# Antibody substitutions against a lipocalin/cytosolic fatty-acid binding domain-containing protein

Target, a bilaterian protein or one domain of it: MADALVAQLGKLVGTWSLDKSEKFDEYMKAVDVGFVMRKLGSTVKPDVKIGAAGDEVFIRSESSVSTHEIKFKLGEEFVETTADGRKPKTVIELKDGKLIQVQKGDGIVPSTITRELQDDNTLVCTCEAKDVVCKRYYKRNEK

Starting antibody Fv: VH: QVQLVQSGAEVKKPGASVKVSCKAFGYNFLDYGIHWVRQAPGQGLEWVGWIQPITGFINYAQKFQGRVTMTRDTSISTAYMELSRLRSDDTAVYYCARFHWGTDGLDIWGQGTMVTVSS VL: DIQMTQSPSSVSASVGDRVTIACRASESGEFLLNWYQQRPGKAPQLLIYATSNLHSGVPSRFSGSGSGTDFTLTINSLQPEDFATYYCQQINPESVTFGGGTKLEIK

The two are predicted to dock like this:
Amino acid sequence: MADALVAQLGKLVGTWSLDKSEKFDEYMKAVDVGFVMRKLGSTVKPDVKIGAAGDEVFIRSESSVSTHEIKFKLGEEFVETTADGRKPKTVIELKDGKLIQVQKGDGIVPSTITRELQDDNTLVCTCEAKDVVCKRYYKRNEK
Amino acid sequence: QVQLVQSGAEVKKPGASVKVSCKAFGYNFLDYGIHWVRQAPGQGLEWVGWIQPITGFINYAQKFQGRVTMTRDTSISTAYMELSRLRSDDTAVYYCARFHWGTDGLDIWGQGTMVTVSS
Amino acid sequence: DIQMTQSPSSVSASVGDRVTIACRASESGEFLLNWYQQRPGKAPQLLIYATSNLHSGVPSRFSGSGSGTDFTLTINSLQPEDFATYYCQQINPESVTFGGGTKLEIK
Repeated sequence: MADALVAQLGKLVGTWSLDKSEKFDEYMKAVDVGFVMRKLGSTVKPDVKIGAAGDEVFIRSESSVSTHEIKFKLGEEFVETTADGRKPKTVIELKDGKLIQVQKGDGIVPSTITRELQDDNTLVCTCEAKDVVCKRYYKRNEK
Repeated sequence: QVQLVQSGAEVKKPGASVKVSCKAFGYNFLDYGIHWVRQAPGQGLEWVGWIQPITGFINYAQKFQGRVTMTRDTSISTAYMELSRLRSDDTAVYYCARFHWGTDGLDIWGQGTMVTVSS
Repeated sequence: DIQMTQSPSSVSASVGDRVTIACRASESGEFLLNWYQQRPGKAPQLLIYATSNLHSGVPSRFSGSGSGTDFTLTINSLQPEDFATYYCQQINPESVTFGGGTKLEIK
């Protein structure tokens, strides 16, 4: 049963190290992330782990000084707490090999975060809000 | 109601350590940062450091690096500040304060904890 | 670290007066500037965030302005409850620095 979810995620499963970002500060401004958290977010280079446990998917961001994780069932709405303290109502679906995360709610700027493979060793995280399109590129970290 | 409630006053000898607690009520502890600020008698405000409860991120004022440890227990919505190798000029009221990510301000303050260091 | 210099260190004024308090950063850079009010025997309270935004519940007689290294807190039509010490604060994720404070005394 857990093997089916891991099989669905496919090569998205793994540990991914941030390589570069495009328009991340602009995206964070668009979703109302405050100055201090934008400065912190722009300087921290986390590893992101994607995996499954039981019937839940997890996405975990780790650095030497911080850890943040979300756990969810595909297609089921949950209240997400972001590292910057927003509380969106979030649905994450797997469609055509892409993890598509939609954030919305009262007082929340709507946002879509799409995680997809560019190739076996490159994960692209596309963050969209308002007229801003941010791309963050990760390299596979096998160890 | 939204509030931060701190542990009671402490009297310590030079060389000892003190651990001050700060318990959050009326809001989700993981949604906000916690800063520690002290005020010596008759003096101004001095920043000690901060912790981000949801991630565990910490940053300390350079003056306190090596003597201060900030932790939290998310299961009881409580932040802690421990200051070691106390000396008489550490005598102060120590405040915890909630950091609002949207405003970048310290919008809720604890009542303060008086720490007296004397021989 | 960015140092914050407040002036004056104290000011005496009458109810109804306009009072201006200055705060100067030792260097320009990426930081936000906040103001706090501390009444005698009480914890500080957020007054103004990000230079000019009034915190919830703060009367409109308070205003903040400034840019670069020079910032100002203004109280129009001083009230008896405004007797307090005022602190500016710079903030960024690496450091936080408070000004030395300005004690406002009602004459």

Numbering is sequential along each chain. The site combines a helical stretch of the target (Phe35, Val36, Lys39, Leu40 and Thr43), a loop and strand from Val65 to His68, and a loop from Thr81 to Lys87. The light chain faces the helix, heavy-chain CDR-H2 lies along the strand, CDR-H1 meets target Lys87, and CDR-H3 reaches both the helix and the Thr81 to Lys87 loop.

All structures and binding outcomes here are computed predictions, and none is measured. Each design is one substitution away from the reference, the best design so far, which is initially the starting Fv.

## Light-chain Leu32 to Phe

Changing light-chain Leu32 to Phe makes predicted binding much weaker. In the reference, this CDR-L1 leucine rests against target Phe35. The variant cannot be placed reliably on the target, so crowding by the larger ring is only a possible explanation.

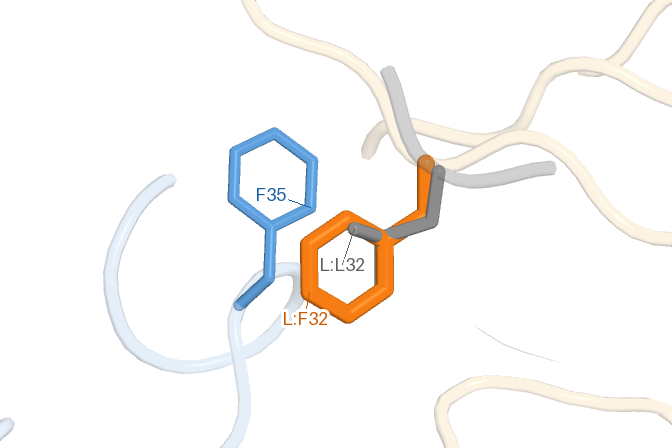
Light-chain Leu32 to Phe beside target Phe35, with the old side chain gray, the new one orange and the target blue. Throughout, dashed lines are the polar contacts of just the one model drawn; the description keeps to bonds found in a majority of the models.

## Heavy-chain Asn28 to Ser

With heavy-chain Asn28 changed to Ser, computed binding goes up, and this design becomes the reference. Either residue at this CDR-H1 position only grazes target Lys87. Heavy-chain Phe57 gains contact with target Ser66, but the local contacts do not explain the improvement.

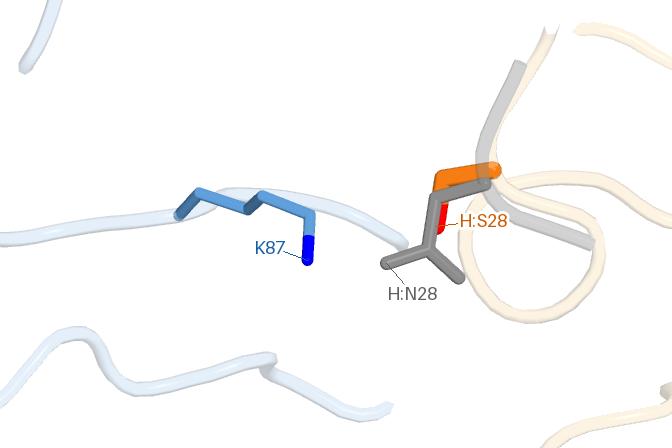
Heavy-chain Asn28 to Ser, shown with target Lys87.

## Heavy-chain Thr55 to His

The substitution of heavy-chain Thr55 to His causes the modelled interface to deteriorate sharply. The CDR-H2 threonine lies against target Ser66, Thr67 and His68, and its backbone hydrogen bonds to that of Thr67. Histidine yields no dependable binding geometry, perhaps because its ring does not fit so close to the strand.

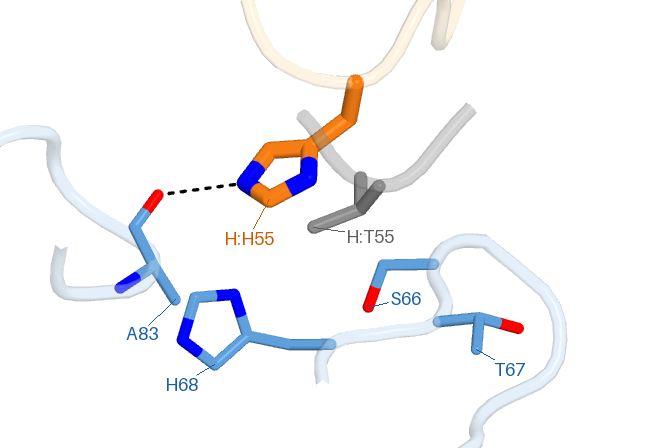
Heavy-chain Thr55 to His, with target Ser66, Thr67, His68 and Ala83.

## Light-chain Leu32 to Val

Changing light-chain Leu32 to Val leaves predicted binding about the same, and the reference keeps Leu. Valine preserves the contact with target Phe35, while heavy-chain Trp101 gains a backbone hydrogen bond to target Gly34. The position appears to accept a smaller aliphatic side chain more readily than an aromatic one.

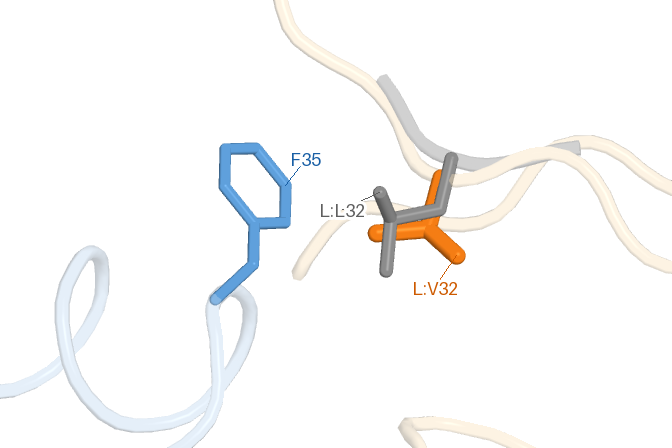
Light-chain Leu32 to Val beside target Phe35.

## Heavy-chain Gly56 to Leu

When heavy-chain Gly56 becomes Leu, the modelled interaction gets weaker. Neither residue does more than brush target Val65. Its neighbours shift: heavy-chain Thr55 trades packing against target Thr67 for Ala83, and heavy-chain Phe57 loses target Ser66. Glycine may allow a CDR-H2 turn that leucine strains.

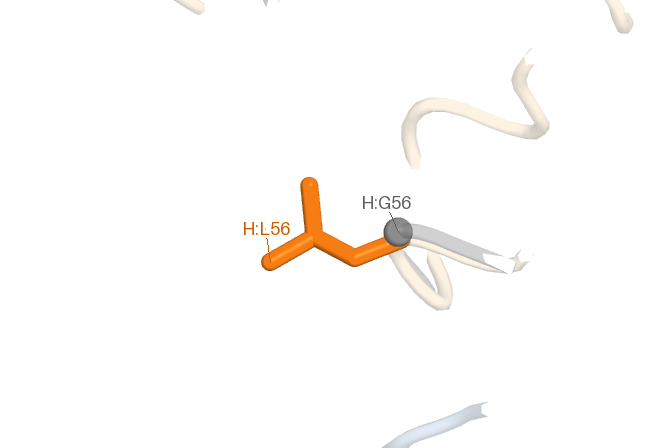
Heavy-chain Gly56 to Leu, with no target residue near enough to draw.

## Heavy-chain Ile54 to Phe

Taking heavy-chain Ile54 to Phe sends computed binding down steeply. Isoleucine sits between the target's strand and loop, touching His68, Thr81 and Ala83. Phenylalanine loses Ala83, and other heavy-chain residues lose packing against target Ser66, Thr67 and Lys87. The ring probably fits poorly enough to displace its neighbours.

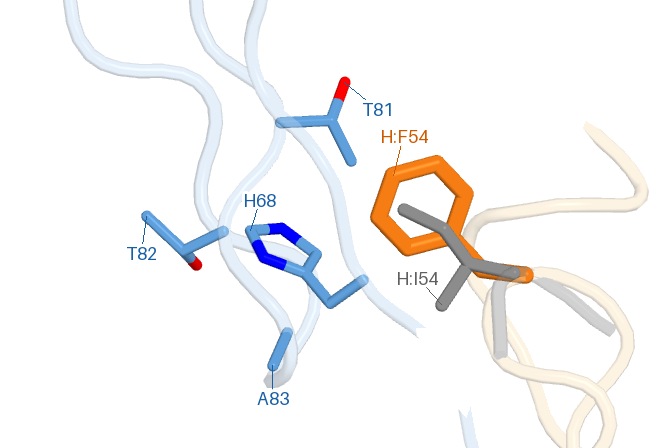
Heavy-chain Ile54 to Phe among target His68, Thr81, Thr82 and Ala83.

## Heavy-chain Thr55 to Ser

With heavy-chain Thr55 changed to Ser, predicted binding is far weaker. Threonine's close packing and backbone hydrogen bond give way to glancing contact with target Ser66 and Thr67. Heavy-chain Gln52 also loses target Met37, and heavy-chain Ile54 loses target Ala83. Since serine keeps the hydroxyl, threonine's methyl group likely helps seat the loop.

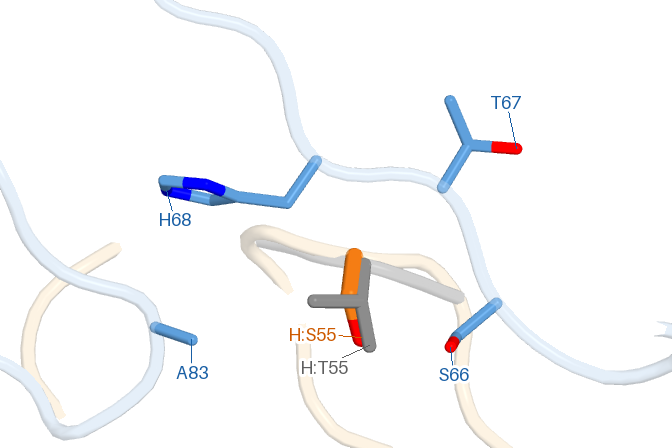
Heavy-chain Thr55 to Ser, with target Ser66, Thr67, His68 and Ala83.

## Heavy-chain Phe57 to Ser

Changing heavy-chain Phe57 to Ser greatly weakens the modelled interaction. The CDR-H2 phenylalanine spans target Leu40, Val65 and Ser66, linking the helix and strand regions. The variant's placement is uncertain, but a small polar side chain presumably cannot cover this mostly hydrophobic patch.

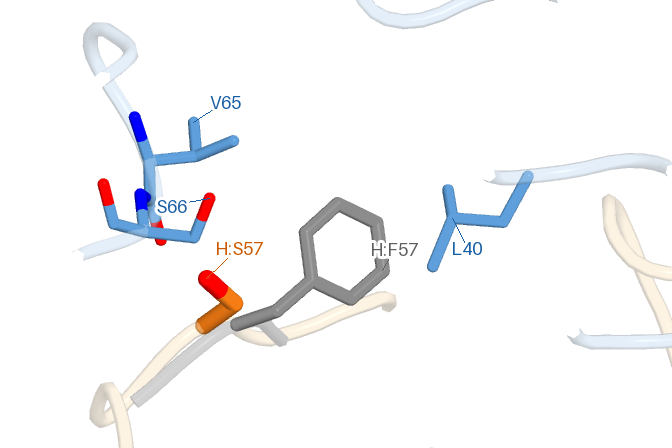
Heavy-chain Phe57 to Ser, overlaid on the reference pose, with target Leu40, Val65 and Ser66.

## Light-chain Glu30 to Asp

Shortening light-chain Glu30 to Asp leaves computed binding essentially level, so Glu stays. Both CDR-L1 acids touch target Phe35 and form a salt bridge with target Lys39, and aspartate also packs against that lysine. Either length seems to put the charge within reach.

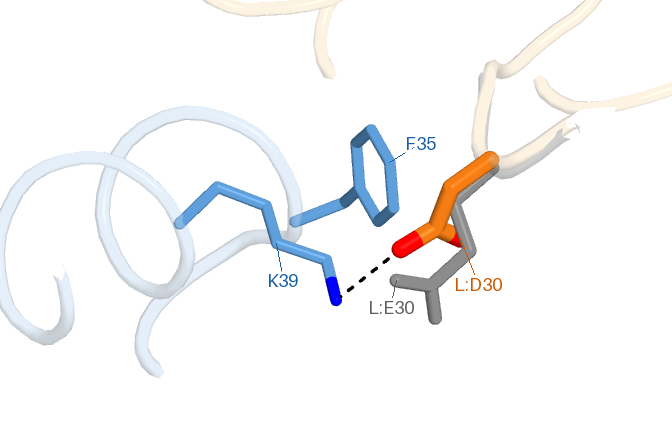
Light-chain Glu30 to Asp beside target Phe35 and Lys39.

## Heavy-chain Asp31 to Ile

When heavy-chain Asp31 becomes Ile, the modelled interface deteriorates markedly. The CDR-H1 aspartate forms a salt bridge with target Lys87, whereas isoleucine simply rests against Gly85 and Lys87. Elsewhere the heavy chain gains contacts with target Val36 and Val65 but loses packing against Met37, Ser66 and Thr67. A branched hydrophobe may sit awkwardly against this polar loop.

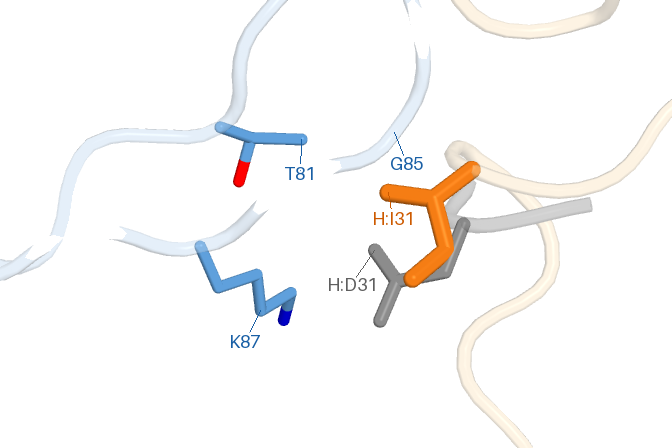
Heavy-chain Asp31 to Ile, with target Thr81, Gly85 and Lys87.

## Heavy-chain Asp31 to Val

Changing heavy-chain Asp31 to Val also makes predicted binding much weaker. Valine touches target Gly85 and Lys87 without the salt bridge. Heavy-chain Ser28 gains a hydrogen bond to target Lys87, but heavy-chain Trp101 loses target Met37 and Asp84. Shrinking the hydrophobe apparently does not relieve the mismatch.

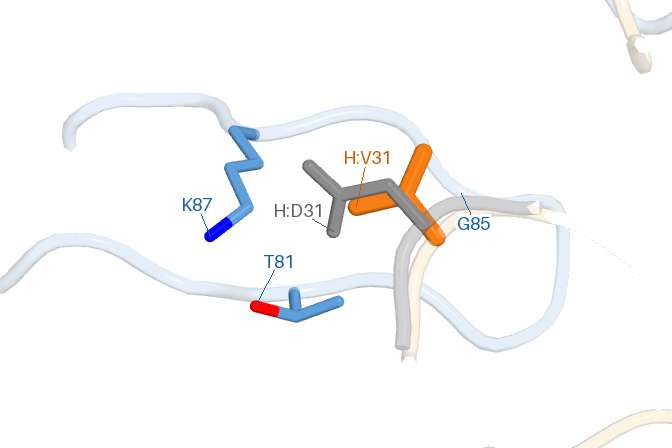
Heavy-chain Asp31 to Val, with target Thr81, Gly85 and Lys87.

## Heavy-chain Thr55 to Glu

With heavy-chain Thr55 changed to Glu, computed binding drops heavily. Threonine's fit along target Ser66 to His68 is replaced by no arrangement that can be trusted. Together with His and Ser, this suggests a narrow shape requirement that neither longer nor smaller side chains meet.

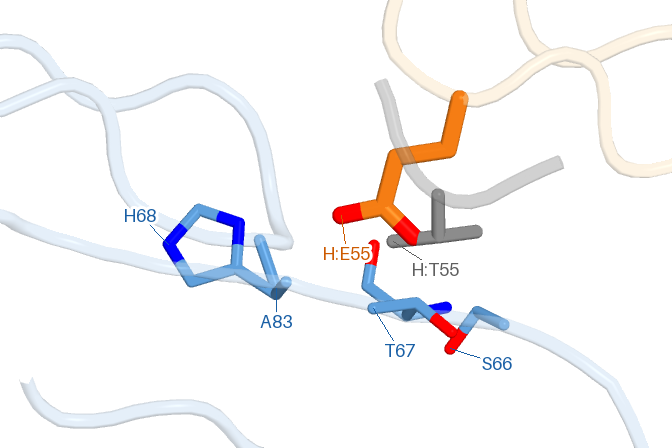
Heavy-chain Thr55 to Glu, with target Ser66, Thr67, His68 and Ala83.

## Heavy-chain Asp31 to Ser

Changing heavy-chain Asp31 to Ser makes predicted binding stronger, and the new reference carries both Ser28 and Ser31. Serine gives up the salt bridge to target Lys87, instead touching target Gly85 and hydrogen bonding to its backbone. Heavy-chain Phe57 loses target Ser66.

Loss of the salt bridge alone therefore cannot explain the Ile and Val outcomes. A more consistent inference is that this position favors a small side chain able to make a polar contact with the loop.

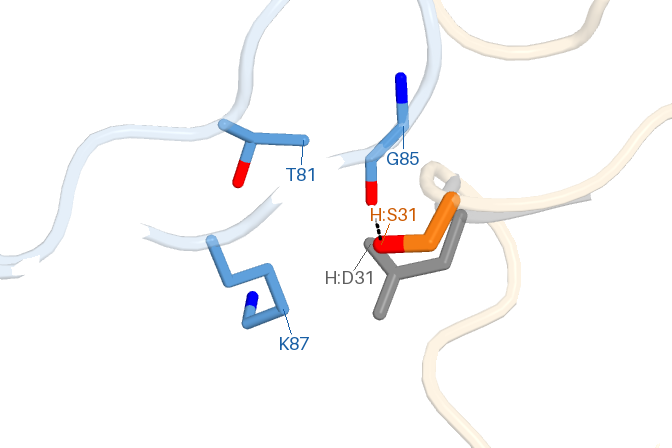
Heavy-chain Asp31 to Ser, with target Thr81, Gly85 and Lys87.

## Light-chain Glu94 to Phe

When light-chain Glu94 becomes Phe, the modelled interface improves, and the substitution joins the reference. The CDR-L3 glutamate has no consistent target contact, while phenylalanine lies against target Leu40 and Thr43. Covering more of the helix with a nonpolar ring plausibly explains the gain. In addition, heavy-chain Trp101 gains a hydrogen bond to the target Gly85 backbone, and light-chain Asn92 packs against target Phe35 as heavy-chain Asp104 ceases to.

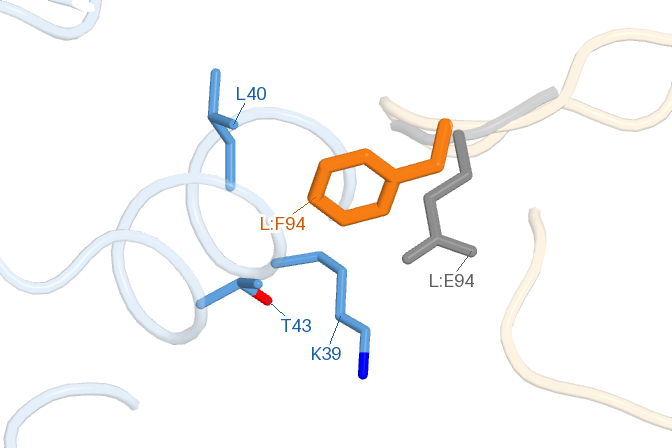
Light-chain Glu94 to Phe beside target Lys39, Leu40 and Thr43.

## Heavy-chain Ser28 and Ser31 with light-chain Phe94

The best design combines heavy-chain Asn28 to Ser, heavy-chain Asp31 to Ser and light-chain Glu94 to Phe. Its predicted binding is much stronger than that of the starting Fv, and its interface is modelled with confidence.

Its sequence: VH: QVQLVQSGAEVKKPGASVKVSCKAFGYSFLSYGIHWVRQAPGQGLEWVGWIQPITGFINYAQKFQGRVTMTRDTSISTAYMELSRLRSDDTAVYYCARFHWGTDGLDIWGQGTMVTVSS VL: DIQMTQSPSSVSASVGDRVTIACRASESGEFLLNWYQQRPGKAPQLLIYATSNLHSGVPSRFSGSGSGTDFTLTINSLQPEDFATYYCQQINPFSVTFGGGTKLEIK

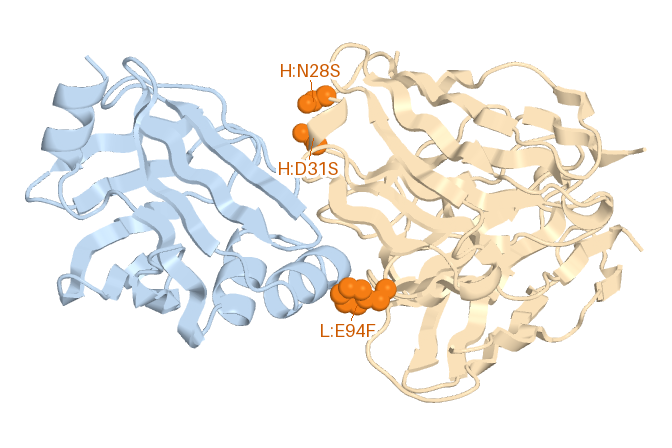
The whole complex, with the target pale blue, the antibody pale orange and the side chains that differ from the start as orange spheres.

## What the target wants from a binder

Along the target helix, the predictions favor hydrophobic cover: light-chain Phe94 and heavy-chain Phe57 around target Leu40, and Leu or Val at light-chain position 32 against target Phe35. Either Glu or Asp at light-chain position 30 pairs with target Lys39.

By the strand, they favor keeping heavy-chain Ile54, Thr55, Gly56 and Phe57 intact, with the backbone hydrogen bond to target Thr67. At the loop, they favor small polar residues: in the best design, heavy-chain Ser31 hydrogen bonds to target Gly85, and heavy-chain Ser28 to target Lys87. Heavy-chain Trp50, Gln52, Phe99, Trp101 and Asp104 and light-chain Pro93 also carry the modelled interface, though alternatives there are untested.

The predictions disfavor Phe at light-chain position 32 or heavy-chain position 54. On the heavy chain, they also argue against Ile or Val at 31, His, Ser or Glu at 55, Leu at 56 and Ser at 57.